Substitutions in a nanobody against a Furfurilactobacillus cyclophilin-like fold protein

The surface covered by this nanobody was a patch of loops and neighboring strands on a cyclophilin-like fold protein from Furfurilactobacillus. It mixed aromatic and aliphatic side chains with exposed backbone and a few charged groups. All structures and outcomes here came from computed models of the two proteins together, so they were predictions and not measurements.

The target sequence was: MLIMLSDTLTGSANQQSSNSNIVVQIGRQRFKATLNDSVAARNLQRKLPMSVKFCNSPGFEEKIADLKQPLRISGMTAGGNPDVGSIAYWSPDQRLVFYWGNVGYYQGIHIIGHFDGNKFRKTVQHLGPKQTVTIRATK

The starting nanobody (VHH) was: EVQLVESGGGVVQPGGSLRLSCVASRISVSITIMAWYRQTPGNQRDWLATIKINGSTRYADSVKGRFTVSRDNAKNTVYLQMNSLRPEDTALYYCRDYMGKYWGQGTLVTVSS

Modelled complex:
């Protein structure tokens, strides 16, 4: 289990609504993504950088990783309808979710960001069990 | 916490049929996505079939046309109807809910003459 370093990305008082850019590294590949300005997305951003282990979800078009700590979801809708490339938080079990296909609306899913472009899809679809993914904020 | 109990396995001849049951507790099958898997000794679990909240279904190519997933919301149960069984369908069969983390004990299906 990798120790998550605290990040000092507390924004200035004037940046409450801006989206945040992140890099998702899978093996030797790096993929840009954008966190939205939801409370869960901002809570995740404050915990970057992080390393998490993803596992297979055969039969479902997403990949999941357990987080060490829950994200805040106050004020967010009860569920969401992710699309290809959505990054989401599964609140019942405190999991980070990468979607490589369409699953449909599901209560407990909170959309917190999206991969930029479509280069992520094949690599995310083929994430193996126990594969470590690192996530970092960009400046 | 969610509990899923598989049953209905047994010994059947090639060409035969079985219906497996997955009884859920602490979760309603009407509001979650459910799936069936199987495992042979020494191998990873293989996905077989998924039923979504709206009732739509998906199948692995190896079982498409032979297996049918369904549910009965009143009994909080998901079924796997397995037809035209072959010796290679011999395995331990599991159900699982969407985002489920742990596997149960499963139900054993043996297809032999």

Numbering runs sequentially along each chain, without an antibody scheme. Each candidate was built on, and compared with, the baseline, meaning the best design up to that point.

The first candidate, Thr32Ala/Tyr98Trp/Lys101Phe, ranked worse than the start. In the binder's CDR3, Tyr98 had rested against target Phe60, Glu62, Val103 and Tyr106 and hydrogen bonded to target Tyr99, while Lys101 sat near the similarly charged target Arg95. Thr32 in CDR1 had only grazed target Tyr106. The candidate could not be placed reliably on the target, so no single substitution could be blamed.

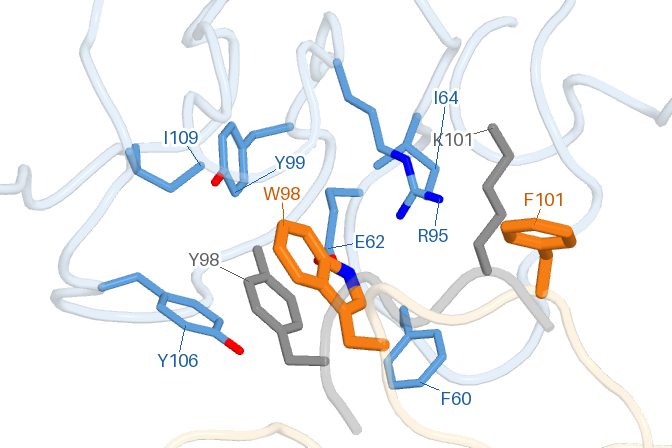
Tyr98Trp and Lys101Phe, with old side chains in gray, new ones in orange and target residues, including Phe60, Arg95 and Tyr106, in blue. These views use one predicted model apiece and draw its polar contacts as dashes; the text counts only contacts that most of the models share.

Ile31Ala/Met34Val/Tyr98Asn ranked far better. Asn98 gave up the tyrosine's contacts with target Val103 and Tyr99, but stayed against Phe60 and Glu62, hydrogen bonded to Glu62 and Tyr106, and reached Asn56 through a backbone hydrogen bond. A small amide able to both donate and accept hydrogen bonds plausibly suited this partly polar spot. Ala31 and Val34 in CDR1 hardly met the target, though indirect contributions could not be excluded. All three were carried into the new baseline.

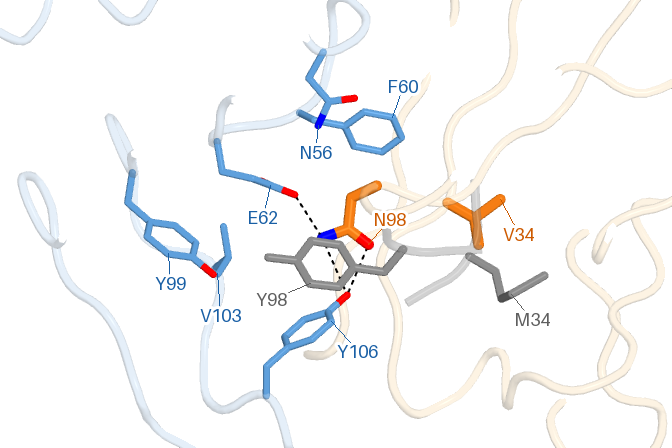
Tyr98Asn and Met34Val near target Asn56, Phe60, Glu62 and Tyr106.

Thr32Phe/Ile53Ala was predicted to be harmful. In the baseline, binder Thr32 hydrogen bonded to target Tyr106, and Ile53 in CDR2 leaned on the same residue. Phe32 contacted target Trp90 and Tyr106 but had no hydroxyl to offer, and Ala53 lost steady contact altogether. Either loss might have outweighed the added aromatic surface.

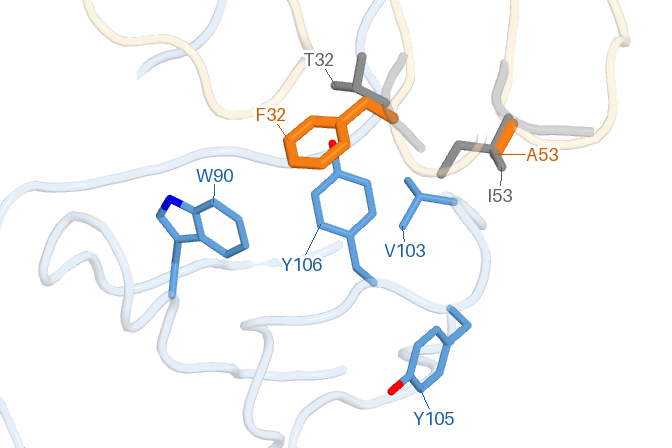
Thr32Phe and Ile53Ala beside target Trp90 and Tyr106.

Thr50Ser, in CDR2, ranked far worse. Serine kept the threonine's hydrogen bond to the backbone of target Gly59, so the contacts did not explain the drop. Threonine's extra methyl group may have filled space or held the hydroxyl in position.

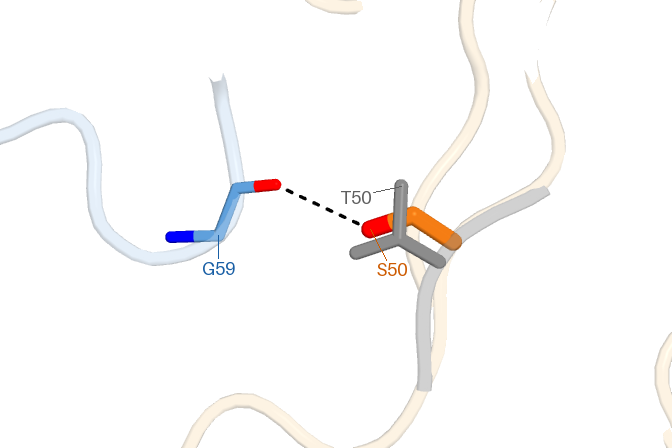
Thr50Ser next to target Gly59.

The prediction for Ala35Asp/Ile53Leu/Asn98Ser was also far worse than for the baseline, and no dependable binding pose emerged. Binder Ala35 had lain against target Phe60, an awkward place for a carboxylate. The candidate also reshaped the side chain that met target Tyr106 from position 53 and removed the amide at 98, leaving several possible causes.

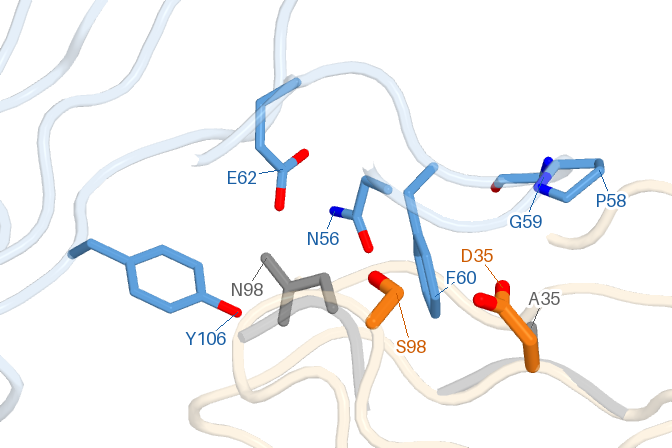
Asn98Ser and Ala35Asp laid onto the earlier design's pose, near target Phe60, Glu62 and Tyr106.

Ile53Val on its own ranked worse. Although only one carbon shorter, valine no longer held contact with target Tyr106, and binder Thr32 lost its hydrogen bond to that residue as well. Together with the alanine seen earlier, this suggested that position 53 needed isoleucine's reach.

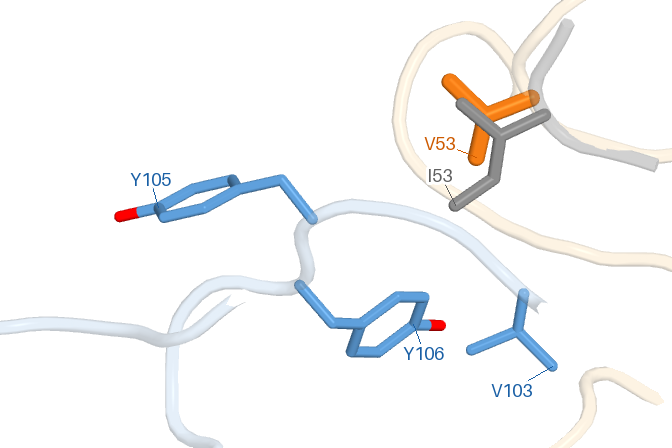
Ile53Val near target Val103, Tyr105 and Tyr106.

Asn54Asp/Asp97Trp was predicted to be helpful. In CDR3, Asp97 had only brushed target Phe60, whereas Trp97 settled against target Trp90. Binder Thr32 and Asn98 also gained close contact with target Tyr106, although Asn98 lost its backbone bond to Asn56. Position 54 in CDR2 had no lasting contact before or after. An indole beside an aromatic patch was the likelier explanation, but neither substitution was tested alone. Both joined the baseline.

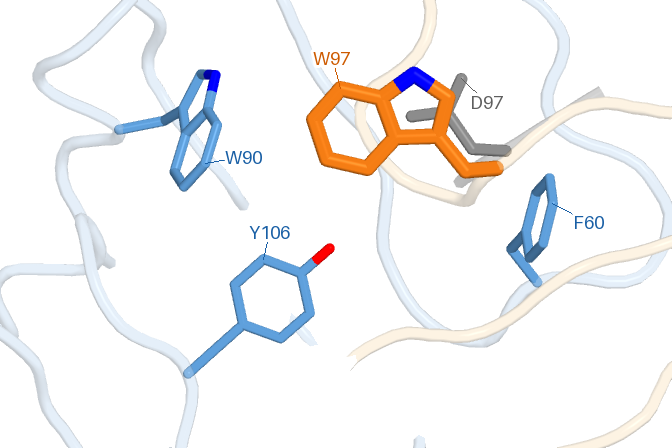
Asp97Trp among target Phe60, Trp90 and Tyr106.

With Thr50Ile, the design ranked worse. Isoleucine made contact with target Phe60, and binder Arg58 picked up a salt bridge to target Glu61, but the hydrogen bond to the Gly59 backbone was gone. Since serine had fared poorly too, position 50 seemed to need both threonine's hydroxyl and its branched shape.

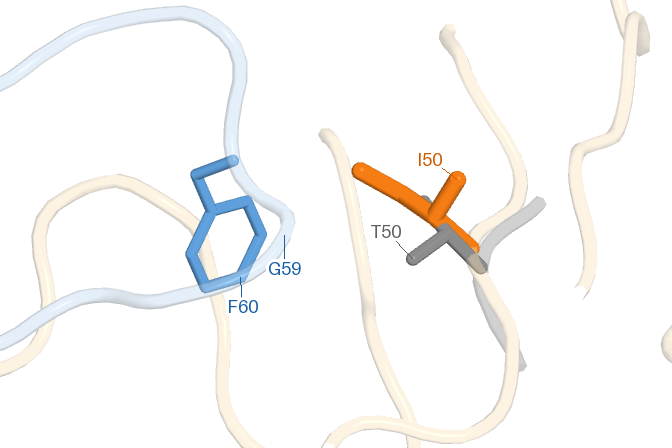
Thr50Ile beside target Gly59 and Phe60.

Asn98Leu was predicted to be very harmful. Leucine touched the same target residues, Phe60, Glu62 and Tyr106, but could not form the hydrogen bonds to the last two. Neighboring binder Met99 also slipped away from target Ile64. Because leucine and asparagine are similar in shape, this single substitution was good evidence that polarity mattered here, perhaps because a hydrocarbon left the Glu62 carboxylate covered without a partner.

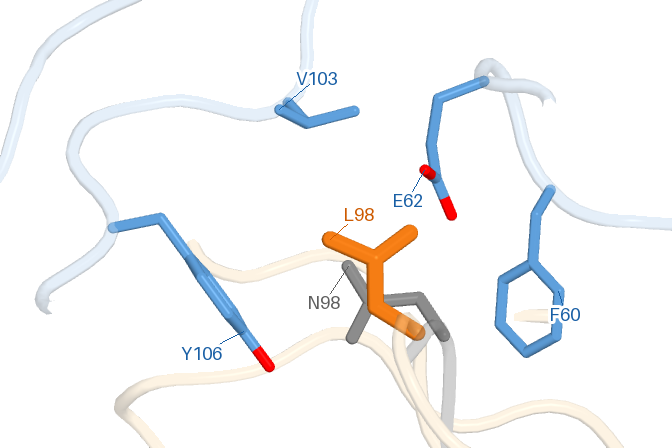
Asn98Leu among target Phe60, Glu62, Val103 and Tyr106.

Thr32Phe/Val34Glu ranked far worse. As before, Phe32 reached target Trp90 and Tyr106 at the cost of the hydrogen bond to Tyr106. Glu34 scarcely touched target Phe60, just like the valine. That position usually points into a nanobody's core, where a charge could be disruptive, so the damage could not be assigned to the phenylalanine alone.

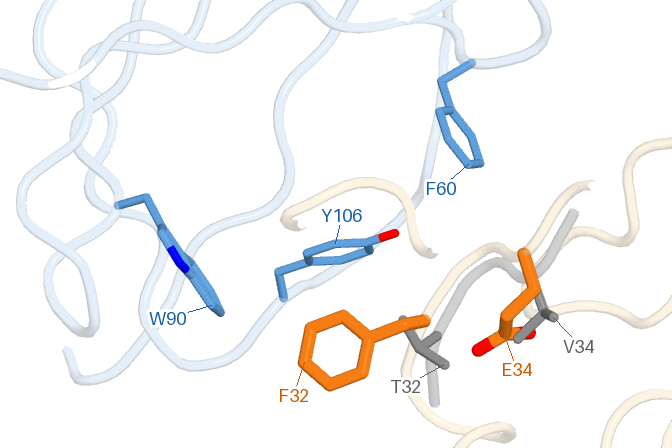
Thr32Phe and Val34Glu near target Phe60, Trp90 and Tyr106.

Met99Ile, in CDR3, came out far worse than the baseline. Methionine had stretched across target Ile64, Trp90, Tyr106 and Ile109. Isoleucine kept the last three contacts and the backbone hydrogen bond to target Arg95, but lost Ile64. This hydrophobic site apparently preferred a long, flexible side chain to a shorter one that branches near the backbone.

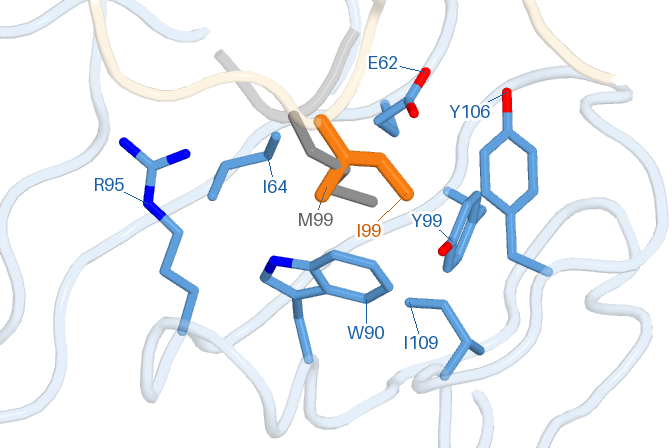
Met99Ile with target Ile64, Trp90, Arg95, Tyr106 and Ile109.

Ala31Leu/Asn98Tyr was predicted to do considerable harm. Leu31 stayed at the fringe of target Tyr106, as alanine had. The restored Tyr98 regained target Val103 and its hydrogen bond to Tyr99, but lacked asparagine's bonds to Glu62 and Tyr106, and binder Met99 lost touch with Tyr106 and Ile109. The ring may have crowded its neighbor, though Leu31 could have contributed.

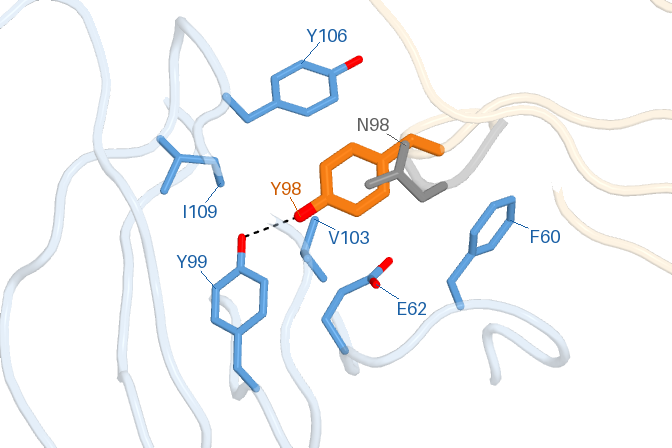
Asn98Tyr among target Phe60, Glu62, Tyr99 and Tyr106.

Ile33Trp, in CDR1, ranked better. Isoleucine had contacted target Phe60 and Val103. Tryptophan kept both, added Glu61, hydrogen bonded to the Val103 backbone, and made a bond to Tyr106 through its own backbone. Elsewhere, binder Arg58 gained a salt bridge to target Glu61, while binder Lys52 lost a bond to the Asn102 backbone. The indole probably fitted because it supplied a broad face and an NH donor together. This candidate became the baseline.

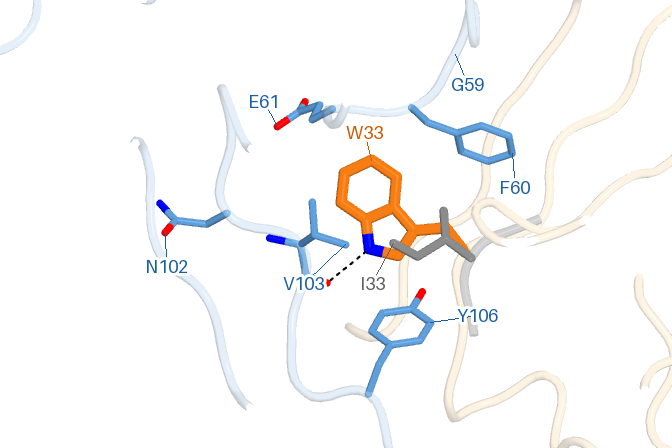
Ile33Trp beside target Phe60, Glu61, Val103 and Tyr106.

Trp33Leu/Ala35Lys/Arg58Ser ranked far worse, and the model found no trustworthy placement for it. It removed the indole, put a long charged side chain where alanine had met target Phe60, and took away the CDR2 arginine's bonds to Glu61 and the Gly59 backbone. Any of these might have been costly.

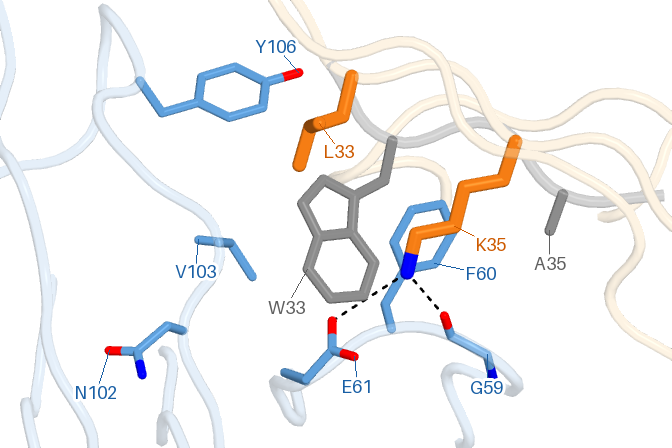
Trp33Leu and Ala35Lys near target Gly59, Phe60, Glu61 and Val103.

Reverting two positions with Trp97Asp/Asn98Tyr was predicted to be strongly harmful. Trp97 had covered target Trp90 and Tyr106, and Asn98 had supplied the bonds to Glu62 and Tyr106. Without them the pose became uncertain even with binder Trp33 present, consistent with this CDR3 pair serving as an anchor.

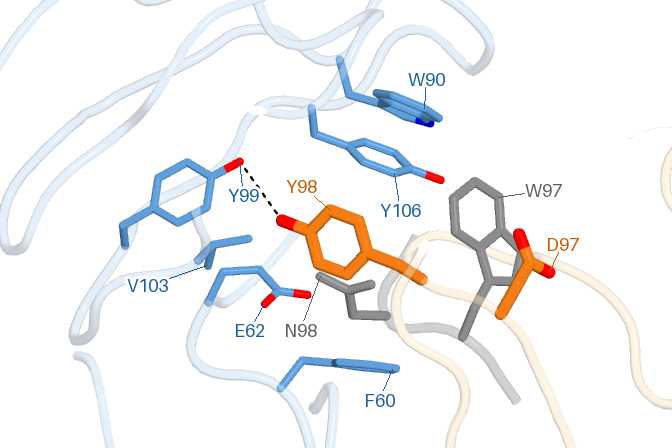
Asn98Tyr and Trp97Asp near target Phe60, Glu62, Trp90 and Tyr106.

Thr32Ile/Arg96Asp/Lys101Thr ranked far worse and likewise lacked a reliable pose. Binder Arg96 had sat close to target Arg95, and Lys101 had just skimmed Asp93 and Arg95, so less positive charge in CDR3 might have eased repulsion. However, Ile32 could not hydrogen bond to target Tyr106, and Arg96 may have supported the binder's own loop. The effect of charge alone remained unknown.

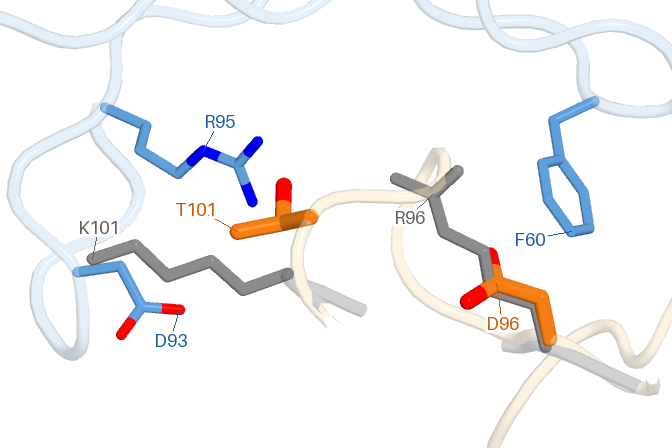
Lys101Thr and Arg96Asp laid onto the earlier design's pose, near target Asp93 and Arg95.

For Trp33Tyr/Ile53Arg/Trp97Phe, the ranking was far worse. Tyr33 still lay against target Phe60, Glu61 and Val103, but now hydrogen bonded to Glu61 and the Asn102 backbone instead of Val103 and Tyr106. Arg53 traded contact with target Tyr106 for a bond to the Tyr105 backbone, Phe97 lost Trp90, and binder Arg58 lost its salt bridge. The new polar contacts seemingly did not make up for these losses.

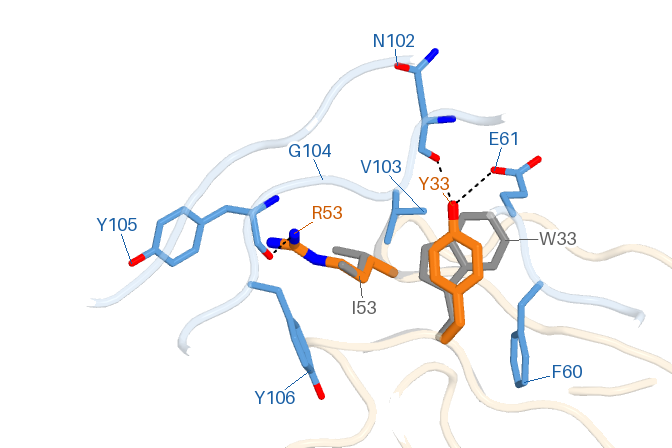
Trp33Tyr and Ile53Arg near target Glu61, Asn102, Val103, Tyr105 and Tyr106.

The best design overall was therefore the Ile33Trp candidate, carrying Ile31Ala/Ile33Trp/Met34Val/Asn54Asp/Asp97Trp/Tyr98Asn relative to the start. It ranked far better than the start, and its interface was predicted with confidence.

Its sequence was: EVQLVESGGGVVQPGGSLRLSCVASRISVSATWVAWYRQTPGNQRDWLATIKIDGSTRYADSVKGRFTVSRDNAKNTVYLQMNSLRPEDTALYYCRWNMGKYWGQGTLVTVSS

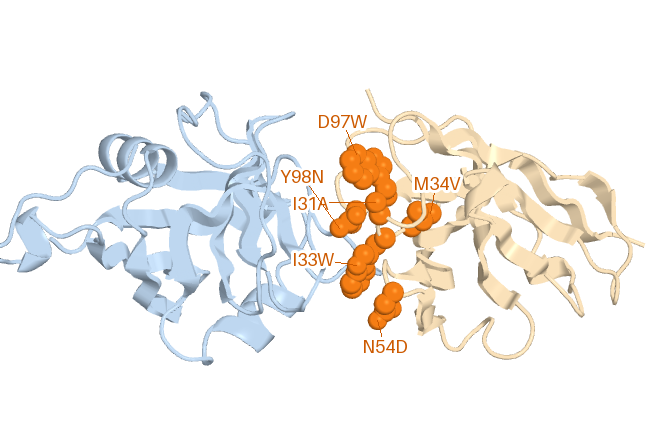
The whole final complex, with the target in pale blue, the binder in pale orange and side chains that differ from the start as orange spheres.

Overall, the predictions favored a binder that surrounded target Phe60 and Tyr106 while satisfying the polar groups nearby. The clearest preferences, each backed by single substitutions, were for a small amide at binder position 98 to bond with target Glu62 and Tyr106, tryptophan at 33 against Phe60 and Val103, threonine at 50 by Gly59, isoleucine at 53 against Tyr106, and methionine at 99 reaching Ile64 and Trp90.

With less certainty, they favored tryptophan at 97 against target Trp90, a hydroxyl at 32 for Tyr106, and a small nonpolar residue at 35. Binder Lys52 and Arg58 paired with target Glu61 in the final model, and framework Tyr37 and Trp47 held Pro58, though none of these was tested alone. The predictions argued against leucine or an aromatic ring at 98, shorter side chains at 53 or 99, and probably charges at 34 or 35. Added bulk tended to fare poorly whenever it replaced a hydrogen bond to the target.